User: The target is peptide methionine sulfoxide reductase MsrA from Leuconostoc mesenteroides subsp. mesenteroides.

Target sequence: MAIETAIFAGGCFWCMVQPFDSLDGIEKVRSGYTGGHVENPTYEQVLTHTTGHTEAVKIWFDSEKISYRELVEIYWEQTDPTDAMGQFQDRGDNYRPVIFVNSPEQREIAEESRAALAASNRFDEPIVTKIEDAKPFYEAEEYHQDFYKKDPEREALEMAQRLQFKADKWN

Starting nanobody, numbered sequentially along the chain: EVQLVESGGGLVQPGRSLTLSCAASGFLSRYNVLGWYRQAPGKQRELVAAILGGSTNYADSVKGRFTISRDNAKNSIYLQMNSLRPEDTALYYCAAAQRGRPETYWGQGTQVTVSS

This is the structural model for those sequences.
Amino acid sequence: MAIETAIFAGGCFWCMVQPFDSLDGIEKVRSGYTGGHVENPTYEQVLTHTTGHTEAVKIWFDSEKISYRELVEIYWEQTDPTDAMGQFQDRGDNYRPVIFVNSPEQREIAEESRAALAASNRFDEPIVTKIEDAKPFYEAEEYHQDFYKKDPEREALEMAQRLQFKADKWN
Amino acid sequence: EVQLVESGGGLVQPGRSLTLSCAASGFLSRYNVLGWYRQAPGKQRELVAAILGGSTNYADSVKGRFTISRDNAKNSIYLQMNSLRPEDTALYYCAAAQRGRPETYWGQGTQVTVSS
């Protein structure tokens, strides 16, 4: 067992937990804030657009069961990688798409995967998802964690545009 | 904190139309995540139509037939249902929320029955 972490930002972190948390080899997924300069931010502070943080998920995975490259490939399916100003109905820098990398190896894999996505011509606009070095990850308030299990009906409402986009681009 | 009350349901023949209304007790403009759901007997409640910020979204089964709208001045959410089918028979609920807040406010529901 070789536990590693991956950090992905792709808009509303309620919507970014699945499918990761159900994959074989995933130990846990936590929603949080990262990429900014404010320590221990609250949800309210992040909403001000002044902290530099974006909503993200942190994934603990067993690299002997699932690879970082596989996680990055799954990540592309969850986001609009052509939209740097937010994701779907969620507008602002606190919803920007970013792959936060923990090592030179993760950076290399993420950059190769992004280049391959760009070369595939799957999207009509350029791929703008950034790849940044990981900064401290601050877990969000408990009511945000695993929100889809707490209120699946509200999750369905929040996911509606994302699921339609995924179906349009990846079927 | 907002109270929602649906109205406009009833018994209607296939192919006909109904407009459902959802009256809000507070300032609807404070809520930017809006939806209509339905629950048929023995089934889970499912999302039918949504307003999410400035965009609308619909379940595949109702696309082209149903239209969701809001009128902030009247504190109301509407569902225009055209070309009704027997499979649209359900209890219809409106829902409202503020983006990023966990609370979702629900109405009590209004029954729509489509049969000859």

All structures and effects on binding here are a model's predictions, not measurements.

What happens with the binder substitutions Ala50 to Leu in CDR2 and Arg101 to Tyr in CDR3?

Model: The pair is predicted to weaken binding greatly. Ala50 only grazes target Leu157, while Arg101 forms a salt bridge with target Glu44 and a backbone hydrogen bond to target Arg154. Tyrosine cannot supply that charge, but the candidate has no reliable placement, and neither substitution can be singled out.

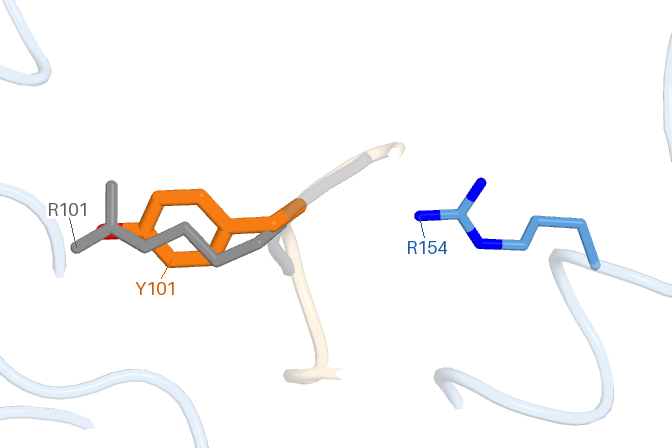
Arg101 to Tyr near target Arg154, with the old binder laid onto the new pose, the old side chain gray, the new one orange and target residues blue. Throughout, dashed lines are the polar contacts of just the one model drawn; the text follows the consensus of the predictions, so the two can differ.

User: What about Ala97 to Gln in CDR3?

Model: This is predicted to destabilize the complex severely. Ala97 rests against target Arg154, and with glutamine the binding geometry becomes uncertain. A methyl group may be about all that fits here.

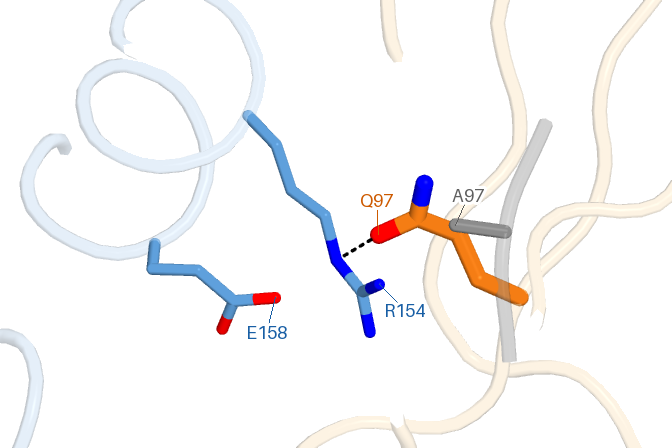
Ala97 to Gln, with target Arg154 and Glu158.

User: And Arg99 to Met with Gly100 to Leu, further along CDR3?

Model: This candidate is predicted to bind far more weakly. Arg99 pairs with the charge of target Asp90, and the Gly100 backbone hydrogen-bonds to target Tyr43. The new contacts cannot be assigned with confidence. Losing the charge, crowding the loop or both could be responsible.

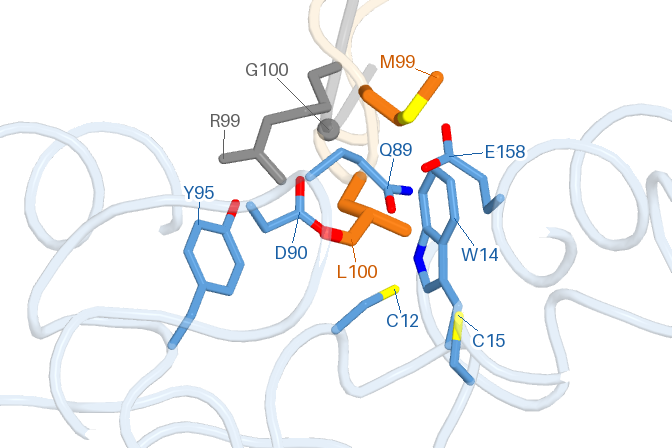
Arg99 to Met and Gly100 to Leu, with target residues including Trp14, Asp90 and Tyr95.

User: How does Val33 to Phe in CDR1 fare with Arg101 to Asn?

Model: Much weaker binding is predicted, with no dependable pose. Val33 lies against target Leu157, where a phenyl ring may be too bulky, and neutral asparagine cannot replace the salt bridge to target Glu44. Either could matter.

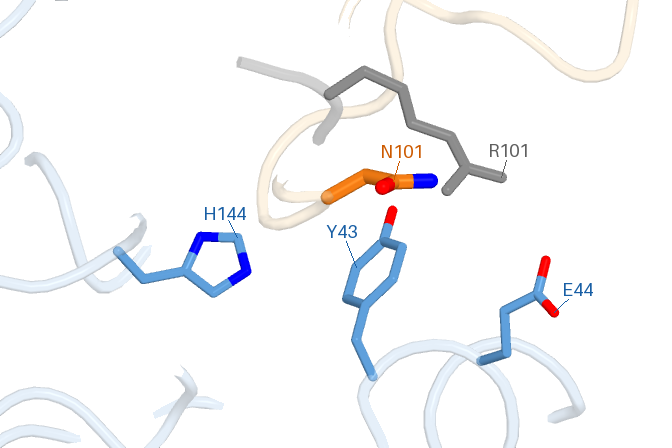
Arg101 to Asn, with target Tyr43, Glu44 and His144.

User: What if Ser55 to His in CDR2 accompanies Ala97 to Gln?

Model: Together they are predicted to destabilize the complex greatly. Ser55 hydrogen-bonds to target Gln161, but where histidine would sit is unclear. Gln97 alone already has a similar effect, so this says little about position 55.

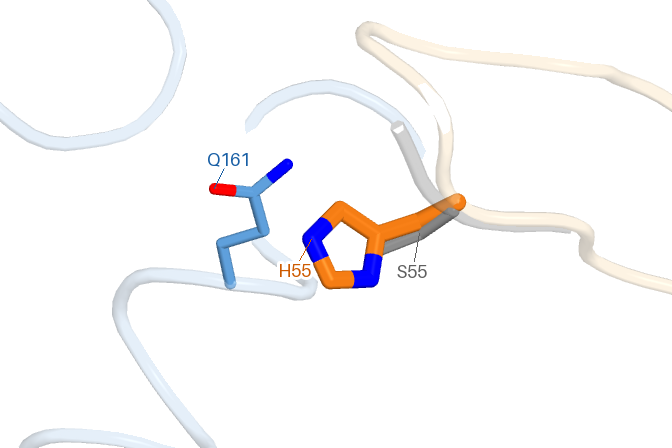
Ser55 to His near target Gln161, with the old binder laid onto the new pose.

User: What does Glu103 to Tyr do in CDR3?

Model: Predicted binding stays about the same, so the starting design remains the current lead. Glu103 hydrogen-bonds to target Arg154 through its backbone, whereas tyrosine only brushes that residue. The bond from binder Gly100 to target Tyr43 also disappears. The contacts do not explain why these losses cost so little.

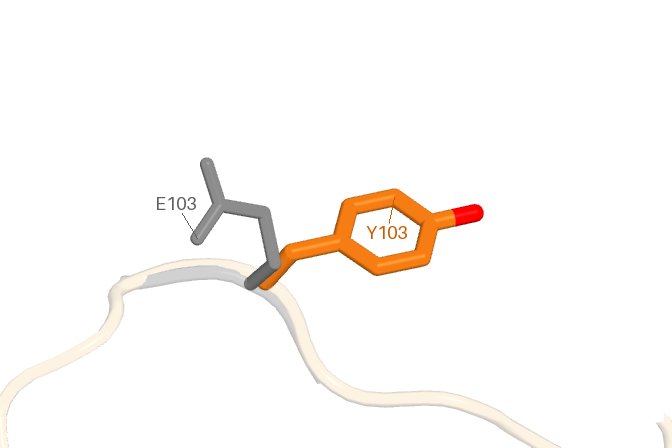
Glu103 to Tyr, with no target residue close enough to draw.

User: And Arg30 to Ser in CDR1 with Gln98 to Arg in CDR3?

Model: The complex is predicted to be about as stable as before, and neither substitution is kept. Position 30 makes no lasting target contact either way, and position 98 keeps its backbone bond to target Arg154. Binder Asn57 gains contacts with target Gln161 and Gln164. Possibly offsetting that, binder Arg99 approaches the like charge of target Arg154, and Gly100 loses its bond to target Tyr43.

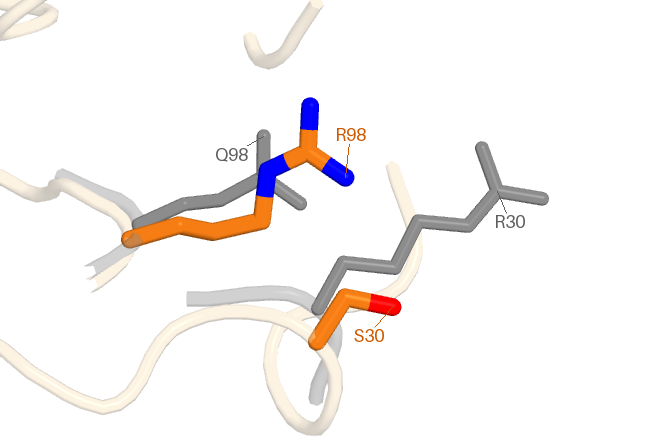
Arg30 to Ser and Gln98 to Arg, with no target residue near enough to show.

User: What about Arg99 to Lys with Gly100 to Ser?

Model: Little change in binding is predicted, and the current lead stands. Lysine keeps the salt bridge to target Asp90, adds one to Glu158, touches Cys12 and bonds to Tyr43 through its backbone. Ser100 only skims target Tyr43 and Leu47, and binder Arg101 loses its salt bridge to target Glu44. A positive charge seems to suit this acidic patch, with gains and losses perhaps cancelling.

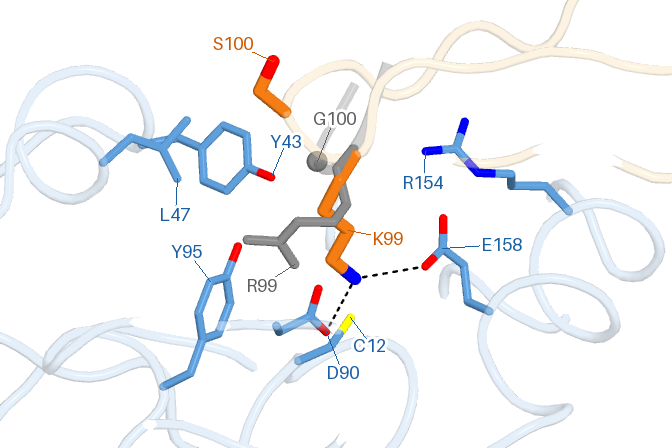
Arg99 to Lys and Gly100 to Ser, with target residues including Tyr43, Asp90 and Glu158.

User: How about Gln98 to Arg with Arg101 to Leu?

Model: These are predicted to weaken binding. Both positions keep their backbone bonds to target Arg154, and binder Asn57 gains contact with target Gln161, but leucine cannot pair with target Glu44. That is a plausible cause, though it is not isolated, and the previous candidate loses the same bridge at little net cost.

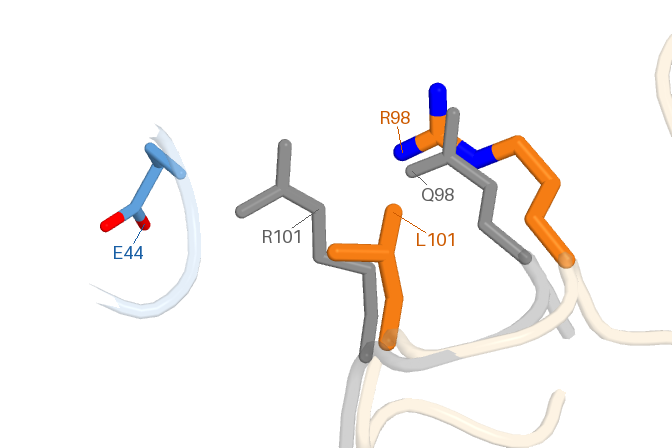
Gln98 to Arg and Arg101 to Leu, with target Glu44.

User: What comes of Gln98 to Trp with Pro102 to Phe, both in CDR3?

Model: The candidate is predicted to bind much more weakly. In the current lead, the Gln98 backbone bonds to target Arg154 and Pro102 sits against target Tyr143. Two large rings may distort the loop, but the new arrangement is too uncertain to tell.

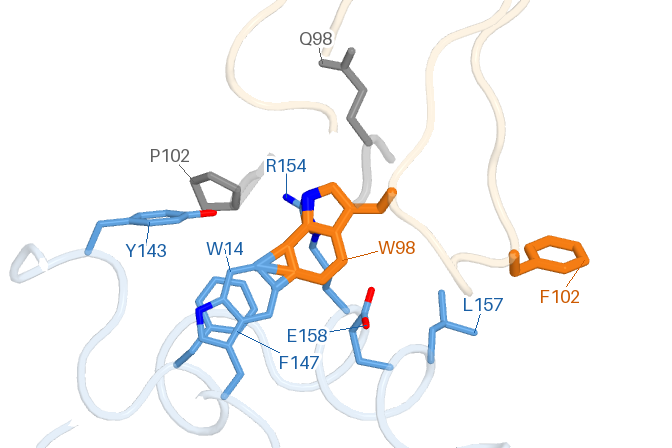
Gln98 to Trp and Pro102 to Phe, with target residues including Trp14, Tyr143 and Arg154.

User: And Val33 to Ala with Gln98 to Arg?

Model: The prediction is a strongly destabilized complex with no settled pose. Arg98 is tolerated alongside Ser30, so suspicion falls on Ala33, which may be too short to cover target Leu157 as valine does. No candidate tests it alone.

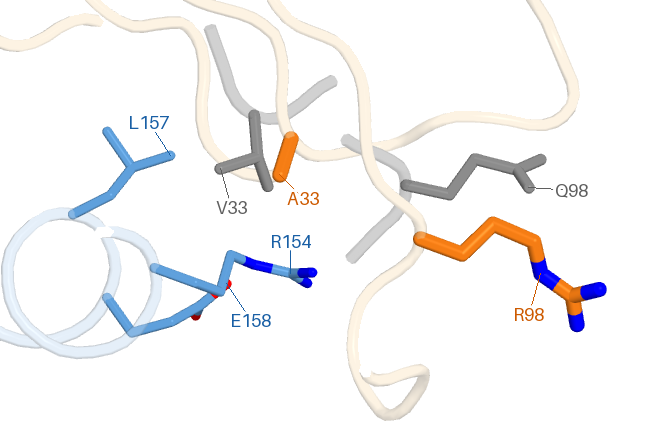
Val33 to Ala and Gln98 to Arg, with target Arg154, Leu157 and Glu158.

User: What does Gly100 to Ile do by itself?

Model: It is predicted to weaken binding. Glycine's backbone bonds to target Tyr43, while the isoleucine candidate cannot be placed reliably. A bulky, branched side chain may crowd or stiffen this turn, which would fit the results for the pairs containing Leu100 and the smaller Ser100.

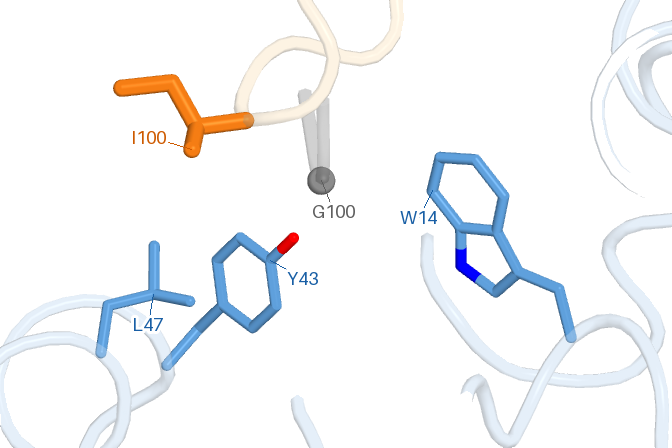
Gly100 to Ile, with target Trp14, Tyr43 and Leu47.

User: What about Asn57 to Phe in CDR2 with Gln98 to Arg?

Model: This candidate is predicted to bind more tightly and becomes the current lead, carrying both substitutions forward. Asn57 touches target Ala160, while phenylalanine spans Ala160 and Gln164, a helical turn apart. Position 98 keeps its backbone bond to target Arg154. The ring's broader contact is a likely contributor, although Phe57 is not tested alone.

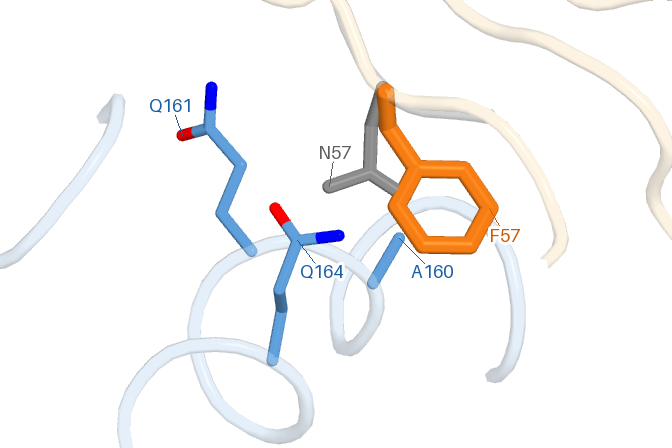
Asn57 to Phe, with target Ala160, Gln161 and Gln164.

User: From there, what does Arg99 to Trp do?

Model: It is predicted to weaken binding sharply. Arg99 lies against target Asp90 and Tyr95 and forms a salt bridge with Asp90. Tryptophan contacts target Gln89, Asp90 and Glu158, hydrogen-bonding to the first two, but has no charge to offer the acids. Other contacts shift too, with binder Leu52 leaving target Gln89 and Gln161. Taken with the Lys99 and Met99 candidates, this suggests that positive charge matters here.

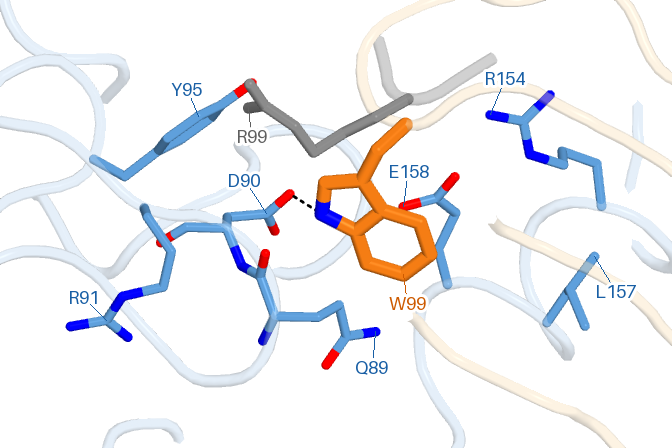
Arg99 to Trp, with target residues including Gln89, Asp90 and Glu158.

User: How do Val33 to Leu and Phe57 to Tyr fare?

Model: They are predicted to stabilize the complex, and both enter the current lead. Leu33 keeps the contact with target Leu157, while Tyr57 stays on target Ala160 but leaves Gln164. In CDR3, Arg99 gains a hydrogen bond to the backbone of target Gln89, and Pro102 gains contact with target Trp14 and a backbone bond to Arg154. Leucine may fill the space better and help seat that loop, but the two substitutions cannot be separated.

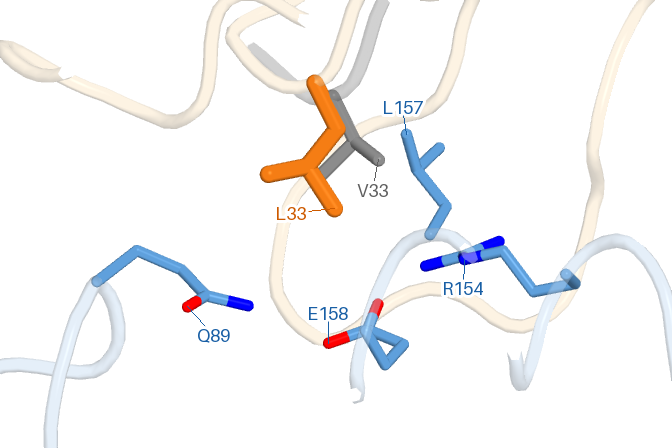
Val33 to Leu, with target Gln89, Arg154, Leu157 and Glu158.

User: And Pro102 to Met?

Model: This is predicted to strengthen binding slightly, and it joins the current lead. Methionine retains proline's contacts with target Trp14 and Tyr143 and its backbone bond to Arg154, and also reaches target His144. Its flexible, nonpolar chain probably adapts well to these aromatic rings.

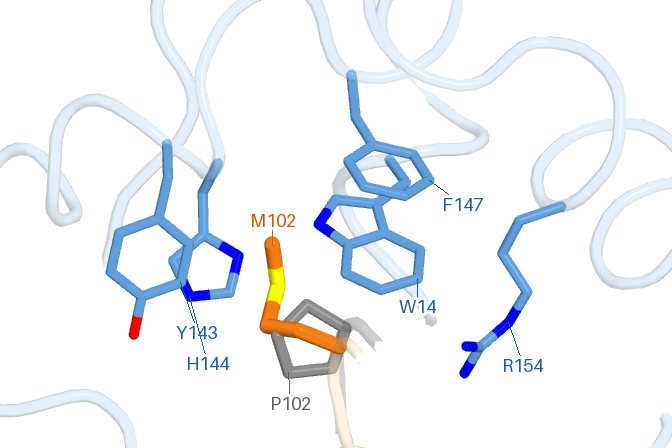
Pro102 to Met, with target residues including Trp14, Tyr143 and His144.

User: Which design is best overall?

Model: It is the one with Val33 to Leu, Asn57 to Tyr, Gln98 to Arg and Pro102 to Met. It is predicted to bind far more tightly than the starting nanobody, with a confidently modelled interface.

Final sequence: EVQLVESGGGLVQPGRSLTLSCAASGFLSRYNLLGWYRQAPGKQRELVAAILGGSTYYADSVKGRFTISRDNAKNSIYLQMNSLRPEDTALYYCAAARRGRMETYWGQGTQVTVSS

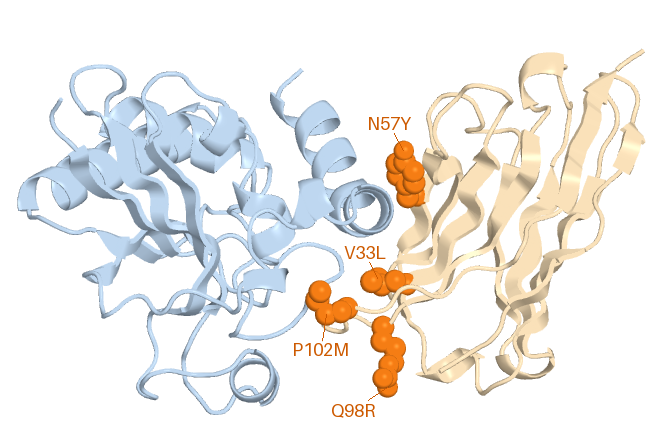
The whole final complex, with the target pale blue, the binder pale orange and side chains that differ from the start as orange spheres.

User: What does this target want from a binder?

Model: The predictions favor a CDR3 that surrounds target Arg154 with hydrogen bonds, from Thr104 and the backbone at 98, 101, 102 and 103. They favor small residues at 97 and 100, a positive charge at 99 near target Asp90, and probably arginine at 101 facing target Glu44. Arg99 touches Asp90 without a salt bridge in the final model, so the role of its charge remains an inference. At 102, methionine has a slight edge over proline against the target's aromatic cluster.

Along the target helix, they favor a medium aliphatic residue at binder position 33 against Leu157 and an aromatic ring at 57 over Ala160. Binder Leu47, Leu52 and Ser55 also line that helix, while framework Tyr37, Arg45 and Trp106 hold target Glu153.

The predictions argue against bulk at 97 or 100 and an uncharged residue at 99. Less certainly, because these substitutions come in pairs, they also disfavor replacing Arg101, putting alanine or phenylalanine at 33, and placing large rings at both 98 and 102.